# Editing a minibinder against a Pseudomonas invasin-domain protein

A leucine, flanked by threonines, sits on a strand of our target, an invasin domain 3-containing protein from Pseudomonas. The sequence here may be a single domain of it.

Target: FKGSALGTLKGTVTLTAGPIAAARSTLTAAPNKIIAGGGAISVLTLTAKDAEDNPISDIASKLSFSVKNDSGADAGSDITVTALTESAPGVYKANLSGTKADTWTVTPLFESAALDLEEKVIVEPGAV

Starting 85-residue minibinder: SEIELDTTFPDGARLPITISADDYEYEAGETKTRSTKYGDVTVTIDENGNITALAPNMPKGDKERKELLKDIAALIRRLLRRRSQ

Modelled complex:
Amino acid sequence: FKGSALGTLKGTVTLTAGPIAAARSTLTAAPNKIIAGGGAISVLTLTAKDAEDNPISDIASKLSFSVKNDSGADAGSDITVTALTESAPGVYKANLSGTKADTWTVTPLFESAALDLEEKVIVEPGAV
Amino acid sequence: SEIELDTTFPDGARLPITISADDYEYEAGETKTRSTKYGDVTVTIDENGNITALAPNMPKGDKERKELLKDIAALIRRLLRRRSQ
């Protein structure tokens, strides 16, 4: 099953992180309350780690969010989440804004599968 | 006869290690394992000469990382054989 190779070593050693582990990962929203429609944003910060707390870098393109209210309705266009950017190894940020007052539950997805963690963002009605 | 390797950690840190070897060969896909304070560390060399390592309890401090790299270097040396005639 193993092959023999006669070759020159490359000049690199890669220490690899394991699979993403929801139990070691975190999602936060700051602020966790925003006013609908006023340009206010909540910054979502996802820290992706494996079971040994190693950060998992270079997966921004594989990450996304599900946003649903307490009735399970998808936010659709009522909530906008920007593309994730990796601000540090394993740390991913996106901006959330919204036009519909509700309590929204944000769930990160890895390769379209939900991770077992979530954060709530409350969108409040605009000032009168 | 000194091979300088640039080791990349999951957080992006890069640290060098040096291995003394001449006239070497290796079996692609062979894995060597060593029990260490960082868990059972494994090293594999692929058919293109890329080296990967796994340390279950990977350290984050500079001193401890250098200790791990000594174990990794020893495992790489165990994977290398002197080319026979």

That leucine is the target's L15. The binder lays a strand along each side of target residues G11 to T16, and its loops reach toward the target's L9 and N54.

Nothing here is measured: the structures are predicted, and every effect on binding is a judgment drawn from how a model rates the interface. Each round edits the working design, the best binder so far, and is compared with it.

## Round 1: F9Y + E25K + T52D + A53D

Problem: The binder's F9 and A53 rest against target L15, and A53 also makes backbone hydrogen bonds with target T14 and T16. Binder E25 touches target L6, while binder T52 grazes target T14. What do more polar side chains and a charge reversal do?

Solution: The modelled interface deteriorates, and the edits are dropped. No reliable placement emerges. A53D may force a charge against the leucine, but no edit is isolated.

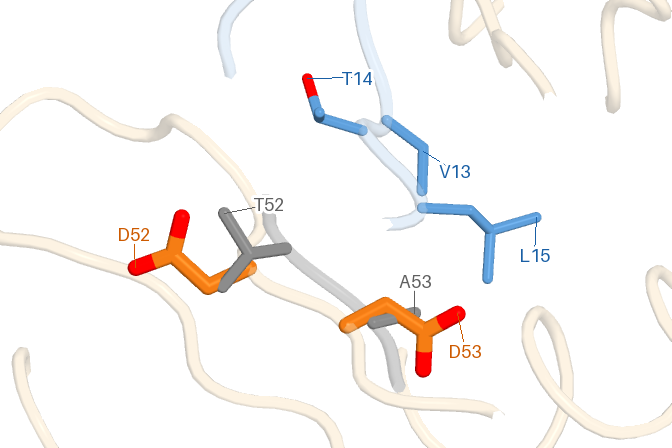
A53D and T52D, laid onto the earlier pose near target V13, T14 and L15, with old side chains gray, new ones orange and target residues blue. The close-ups each come from a single predicted structure, whose polar contacts are dashed; the description keeps to bonds found in a majority of the models.

## Round 2: M58V

Problem: M58, in a binder loop, leans on target L15. How does a shorter, branched side chain fare?

Solution: It ranks far higher and becomes the working design. V58 keeps the L15 contact and adds a backbone hydrogen bond to target N54. Binder A53 gains one to target T16, though binder T7 loses touch with L15. Compact valine probably lets the loop settle closer.

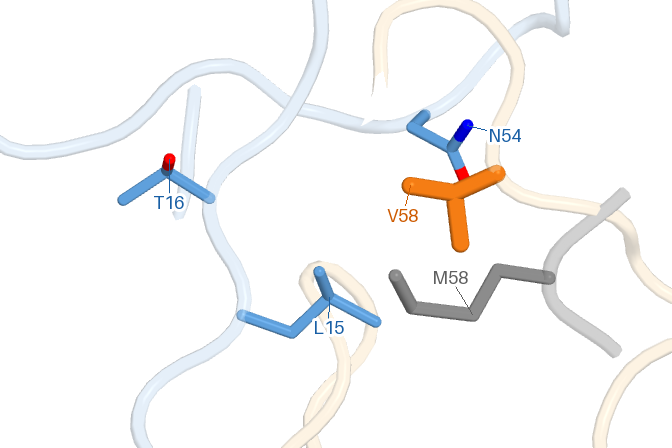
M58V beside target L15, T16 and N54.

## Round 3: F9A + E25K + L54E + L68A

Problem: Binder F9 covers target L15, which binder L68 just reaches. Binder L54 lies against target T16, and binder E25 skims target S4 and A5. What follows from trimming some side chains and changing the charge of others?

Solution: The modelled interface deteriorates sharply, so the working design stays. The binder cannot be placed with confidence, perhaps because so much hydrophobic surface disappears together.

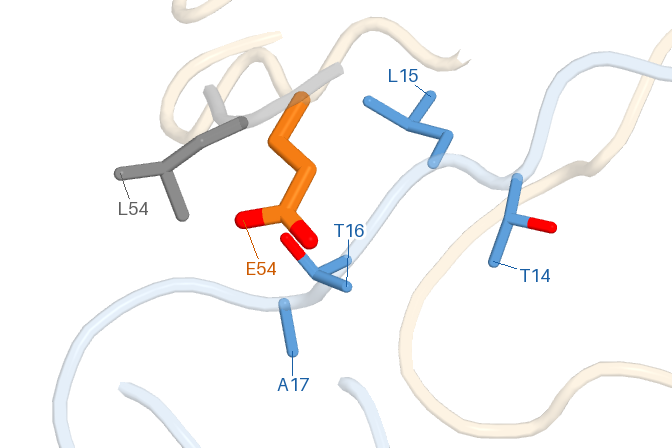
L54E, laid onto the earlier pose near target T14, L15, T16 and A17.

## Round 4: E27Y + N50G + I51F + L80I

Problem: Binder I51 contacts target L9 and V13, and binder L80 also meets L9. The binder's E27 and N50 brush target G3 and K10, respectively. How does this region take reshaping?

Solution: The variant ranks lower and is set aside. Binder Y27 reaches target K2, and binder F51 adds a backbone bond with target T12. However, binder positions 26, 45, 51 and 80 all let go of target L9, and binder G49 loses its bond with target K10. Uncovering L9 plausibly outweighs the gains.

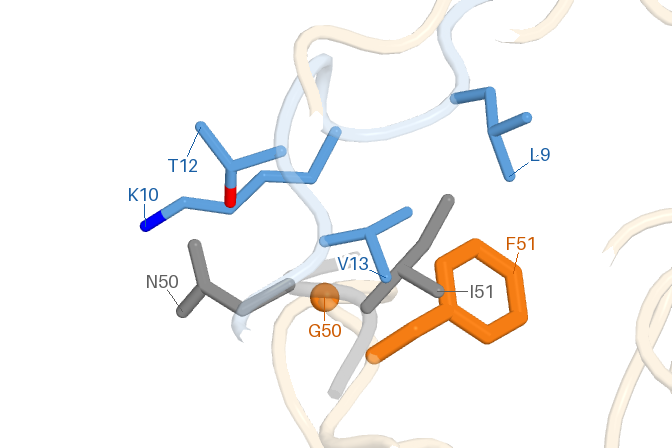
I51F and N50G near target L9, K10, T12 and V13.

## Round 5: T8E

Problem: Binder T8 pairs with target V13 and L15 through its backbone. Does a negative charge matter here?

Solution: The ranking is essentially unchanged, and T8 stays. E8 makes the same bonds, which suggests that the backbone does the work.

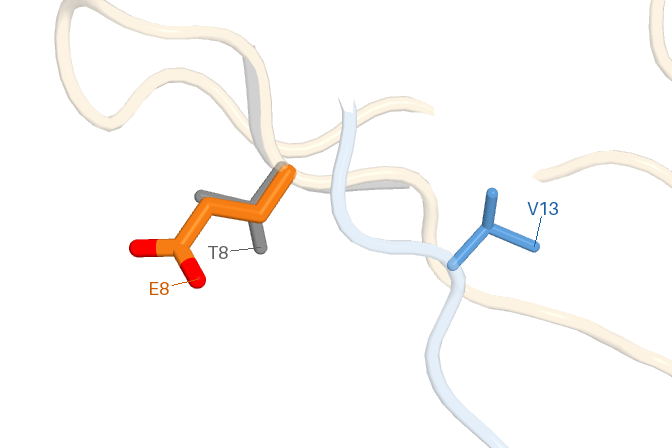
T8E beside target V13.

## Round 6: K60H

Problem: Binder K60 lies against target D53 and hydrogen-bonds to its backbone. What does histidine do in this loop?

Solution: The modelled interface improves, and the edit is kept. H60 bonds instead to target N54 and the backbone of target E52. Its ring can donate and accept hydrogen bonds, which may suit this polar loop better than a flexible lysine.

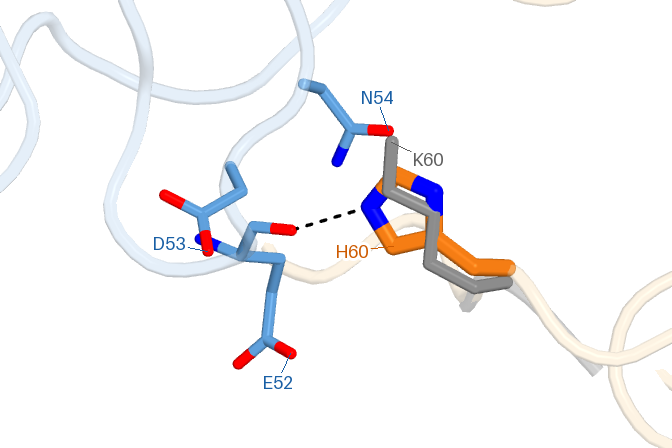
K60H near target E52, D53 and N54.

## Round 7: I72Y

Problem: From the binder's helix, I72 touches target L15. What happens with an aromatic ring in its place?

Solution: The design ranks far lower and is discarded. No dependable complex is predicted. Tyrosine is probably too bulky or too polar for this spot.

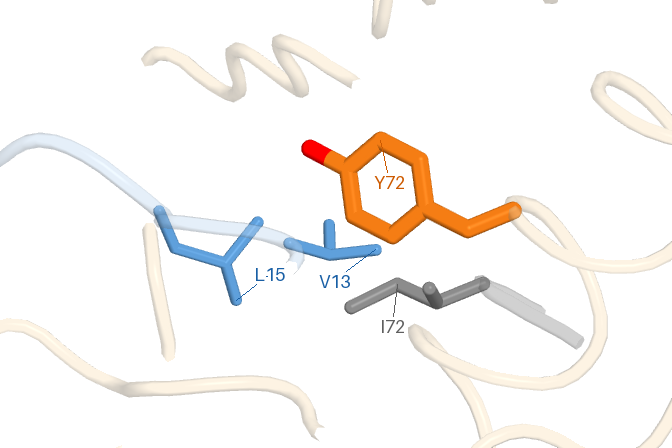
I72Y near target V13 and L15.

## Round 8: A53R + A55G + I72Q + R83Y

Problem: Binder A53 and I72 both meet target L15. Binder A55 lightly touches target L15 through G18, and binder R83 grazes target L6. How do these replacements fare together?

Solution: A large deterioration in the modelled interface rules them out. The binder's position becomes uncertain. Arginine and glutamine beside the leucine are likely suspects, although the blame cannot be divided.

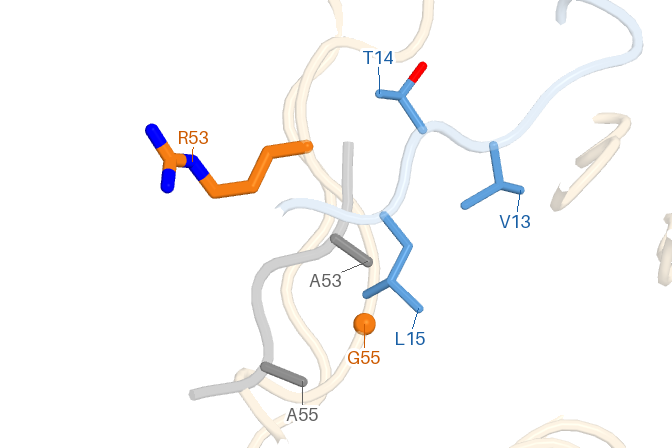
A53R and A55G, laid onto the earlier pose near target V13, T14 and L15.

## Round 9: P56Q

Problem: Binder P56 makes only glancing contact with target G18 and D50. What does glutamine change?

Solution: The variant ranks far lower, so proline stays. Q56 has no lasting contact with the target. Such small contact changes do not explain the drop; proline's rigid ring may shape the loop carrying binder V58 and H60.

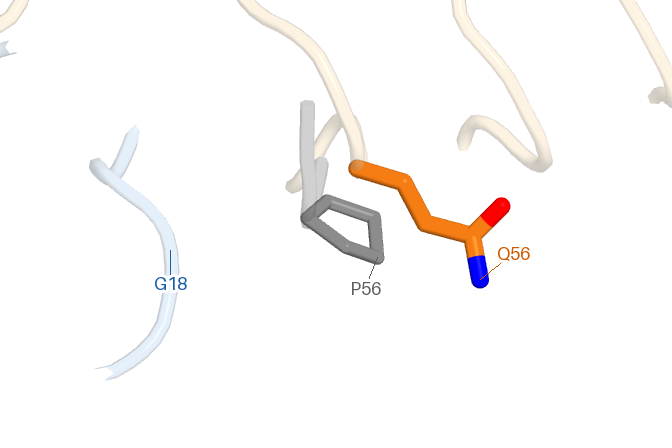
P56Q near target G18.

## Round 10: F9L

Problem: Binder F9 sets its ring against target L15. Can leucine do the same job?

Solution: The modelled interface deteriorates greatly, and F9 is retained. The binder's new leucine still touches target L15, so contacts alone give no explanation. The larger ring may fill the space more completely.

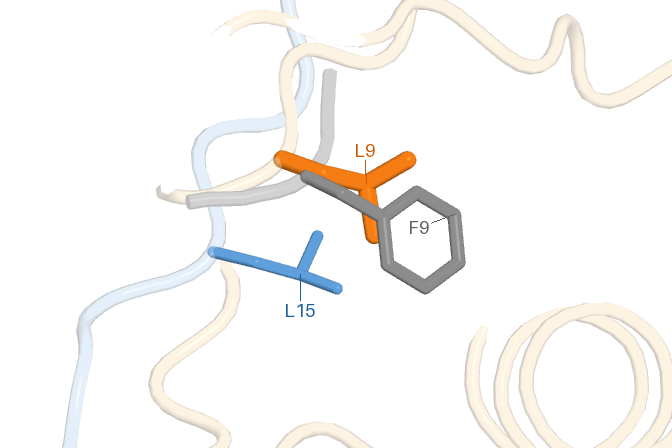
F9L beside target L15.

## Round 11: V58I

Problem: Binder V58 touches target L15 and N54, with a backbone bond to N54. What does an extra carbon do?

Solution: The design ranks about level, and valine stays. I58 preserves those contacts, while binder P10 picks up target P55. Isoleucine branches next to the backbone as valine does, so it likely sits similarly.

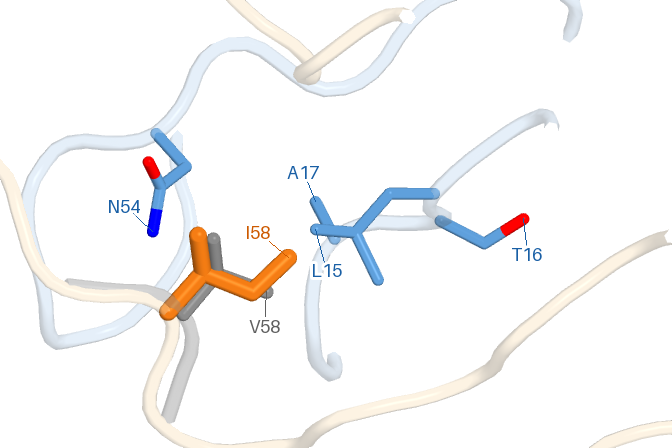
V58I near target L15, T16, A17 and N54.

## Round 12: T7V + T8E + L54S + K66R

Problem: Binder T7 touches target V13, and binder T8 pairs with the target strand. Binder L54 rests on target T16, while binder K66 has no persistent partner across the interface. What is the combined effect?

Solution: The modelled interface improves, and all four edits enter the working design. Binder V7 contacts both target V13 and L15, and binder R14 gains a hydrogen bond to target T12. On the binder, E8 keeps its pairing, S54 only skims the target and R66 stays clear.

Replacing threonine's hydroxyl with a methyl should suit the hydrophobic patch. Still, T7V is not isolated, and only T8E has been tried alone, with little effect.

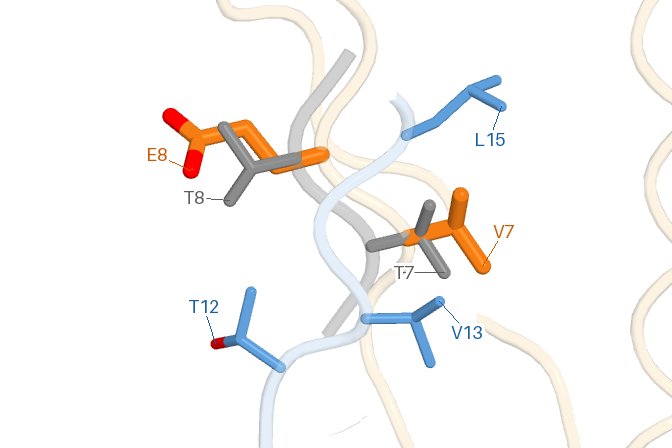
T8E and T7V near target T12, V13 and L15.

## Round 13: V58L

Problem: Binder V58 nestles against target L15 and N54. Does the position of the side chain's branch matter?

Solution: Leucine ranks lower and is not kept. L58 retains the L15 contact and backbone bond but no longer lies against N54. With methionine also trailing valine, and isoleucine matching it, branching next to the backbone appears to help.

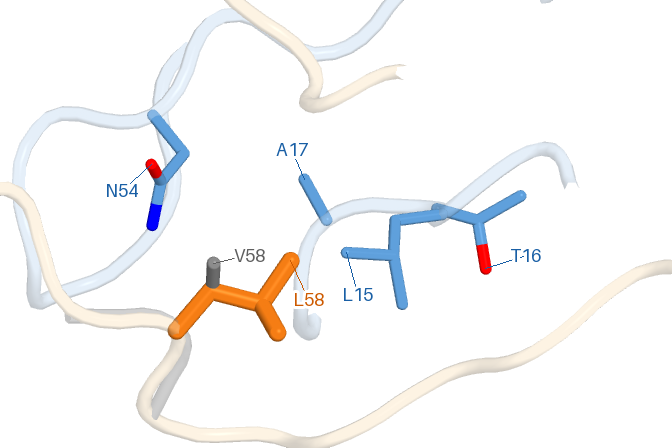
V58L near target L15, T16, A17 and N54.

## Round 14: P10L

Problem: Binder P10 touches target L15, A17 and N54. How does a larger, more flexible residue behave?

Solution: The modelled interface deteriorates severely, so P10 remains. L10 trades target L15 for T16. Binder I72 also loses L15, and binder A53 loses a bond to T16. Proline probably holds this cluster in shape.

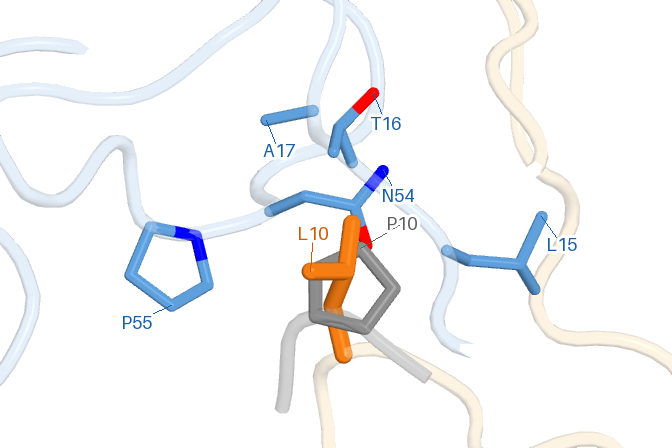
P10L near target L15, T16, A17, N54 and P55.

## Round 15: E8I + P56A + V58P + H60K

Problem: Binder E8 pairs with the target strand, and binder P56 skims target G18, P19 and D50. Binder V58 touches target L15 and N54, while binder H60 bonds to target E52 and N54. What comes of editing strand and loop together?

Solution: The variant ranks far lower and is dropped. Binder P58 contacts target A17 instead of L15, binder K60 bonds to target D53, and binder V7 loses L15. New contacts with target G3, L9 and T12 apparently cannot compensate. P56A and H60K each remove a residue favored earlier, but neither is isolated here.

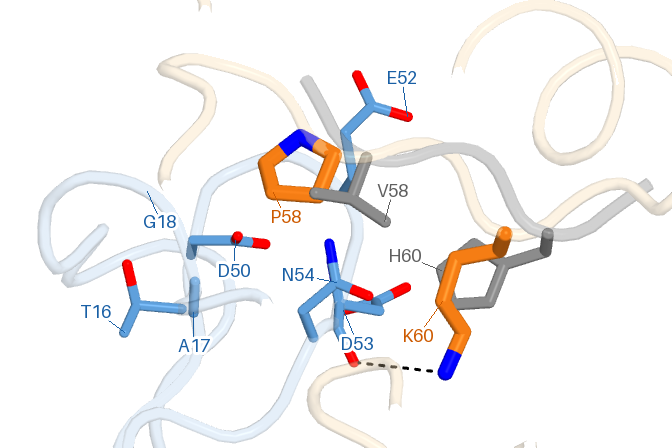
V58P and H60K near target T16, A17, G18, D50, E52, D53 and N54.

## Round 16: E25S

Problem: Binder E25 brushes target S4 and L6. What happens without its charge?

Solution: The modelled interface holds steady, and E25 stays. S25 merely grazes target A5, suggesting that this position contributes little.

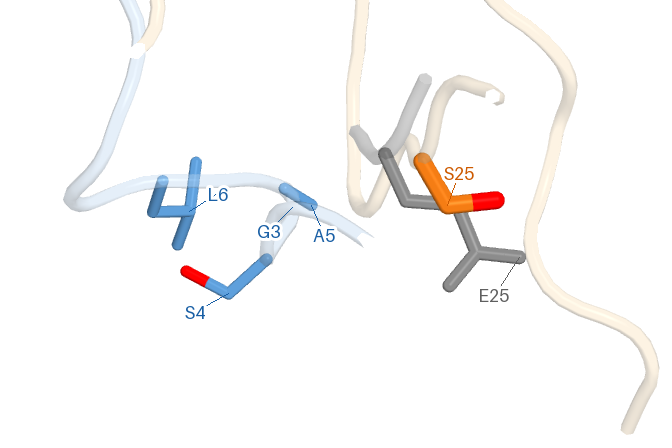
E25S near target G3, S4, A5 and L6.

## Round 17: L5I + E8T + V58T + H60K

Problem: Binder L5 lies against target G11 and V13, and binder E8 pairs with that strand. Binder V58 meets target L15 and N54, and binder H60 bonds to target E52 and N54. How do these fairly conservative swaps add up?

Solution: They rank far lower and are discarded. The model finds no convincing arrangement. V58T puts a hydroxyl near the leucine and H60K undoes an earlier gain; either could contribute, as could L5I.

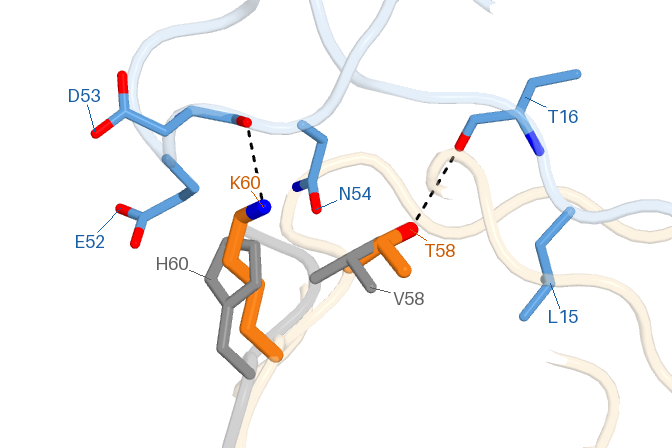
V58T and H60K near target L15, T16, E52, D53 and N54.

## What the target wants

The best design comes from round 12 and carries T7V + T8E + L54S + M58V + K60H + K66R. It ranks far above the start, with a confidently predicted interface.

Final sequence: SEIELDVEFPDGARLPITISADDYEYEAGETKTRSTKYGDVTVTIDENGNITASAPNVPHGDKERRELLKDIAALIRRLLRRRSQ

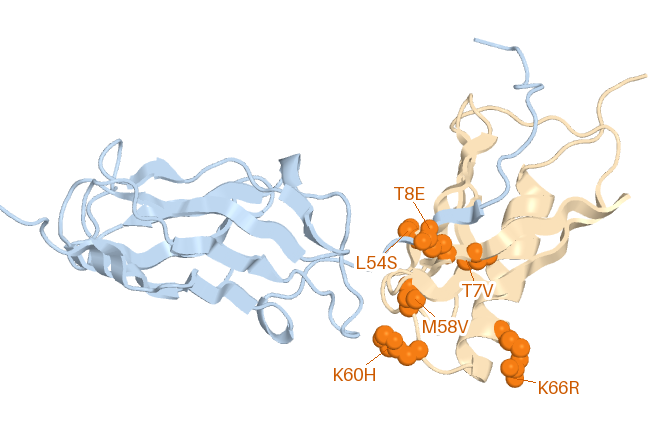
The final complex, with the target pale blue, the binder pale orange and side chains that differ from the start as orange spheres.

The predictions favor backbone pairing on both sides of the target strand, through binder positions 6, 8, 49, 51 and 53. Around target L15 they favor a fitted hydrophobic pocket: the binder's V7, aromatic F9, rigid P10, small A53, I72, and valine or isoleucine at 58. Binder L5, V7 and I51 cover target V13, while binder Y24, Y26, I45, I51 and L80 surround target L9.

At the target's E52 to N54 loop, the model prefers histidine at binder position 60, with P56 retained nearby. Binder position 8 accepts threonine or glutamate, and 25 glutamate or serine. The predictions argue against changing the bulk of F9 or I72, replacing P10 or P56, and combinations that uncover target L9 or crowd target L15 with polar side chains.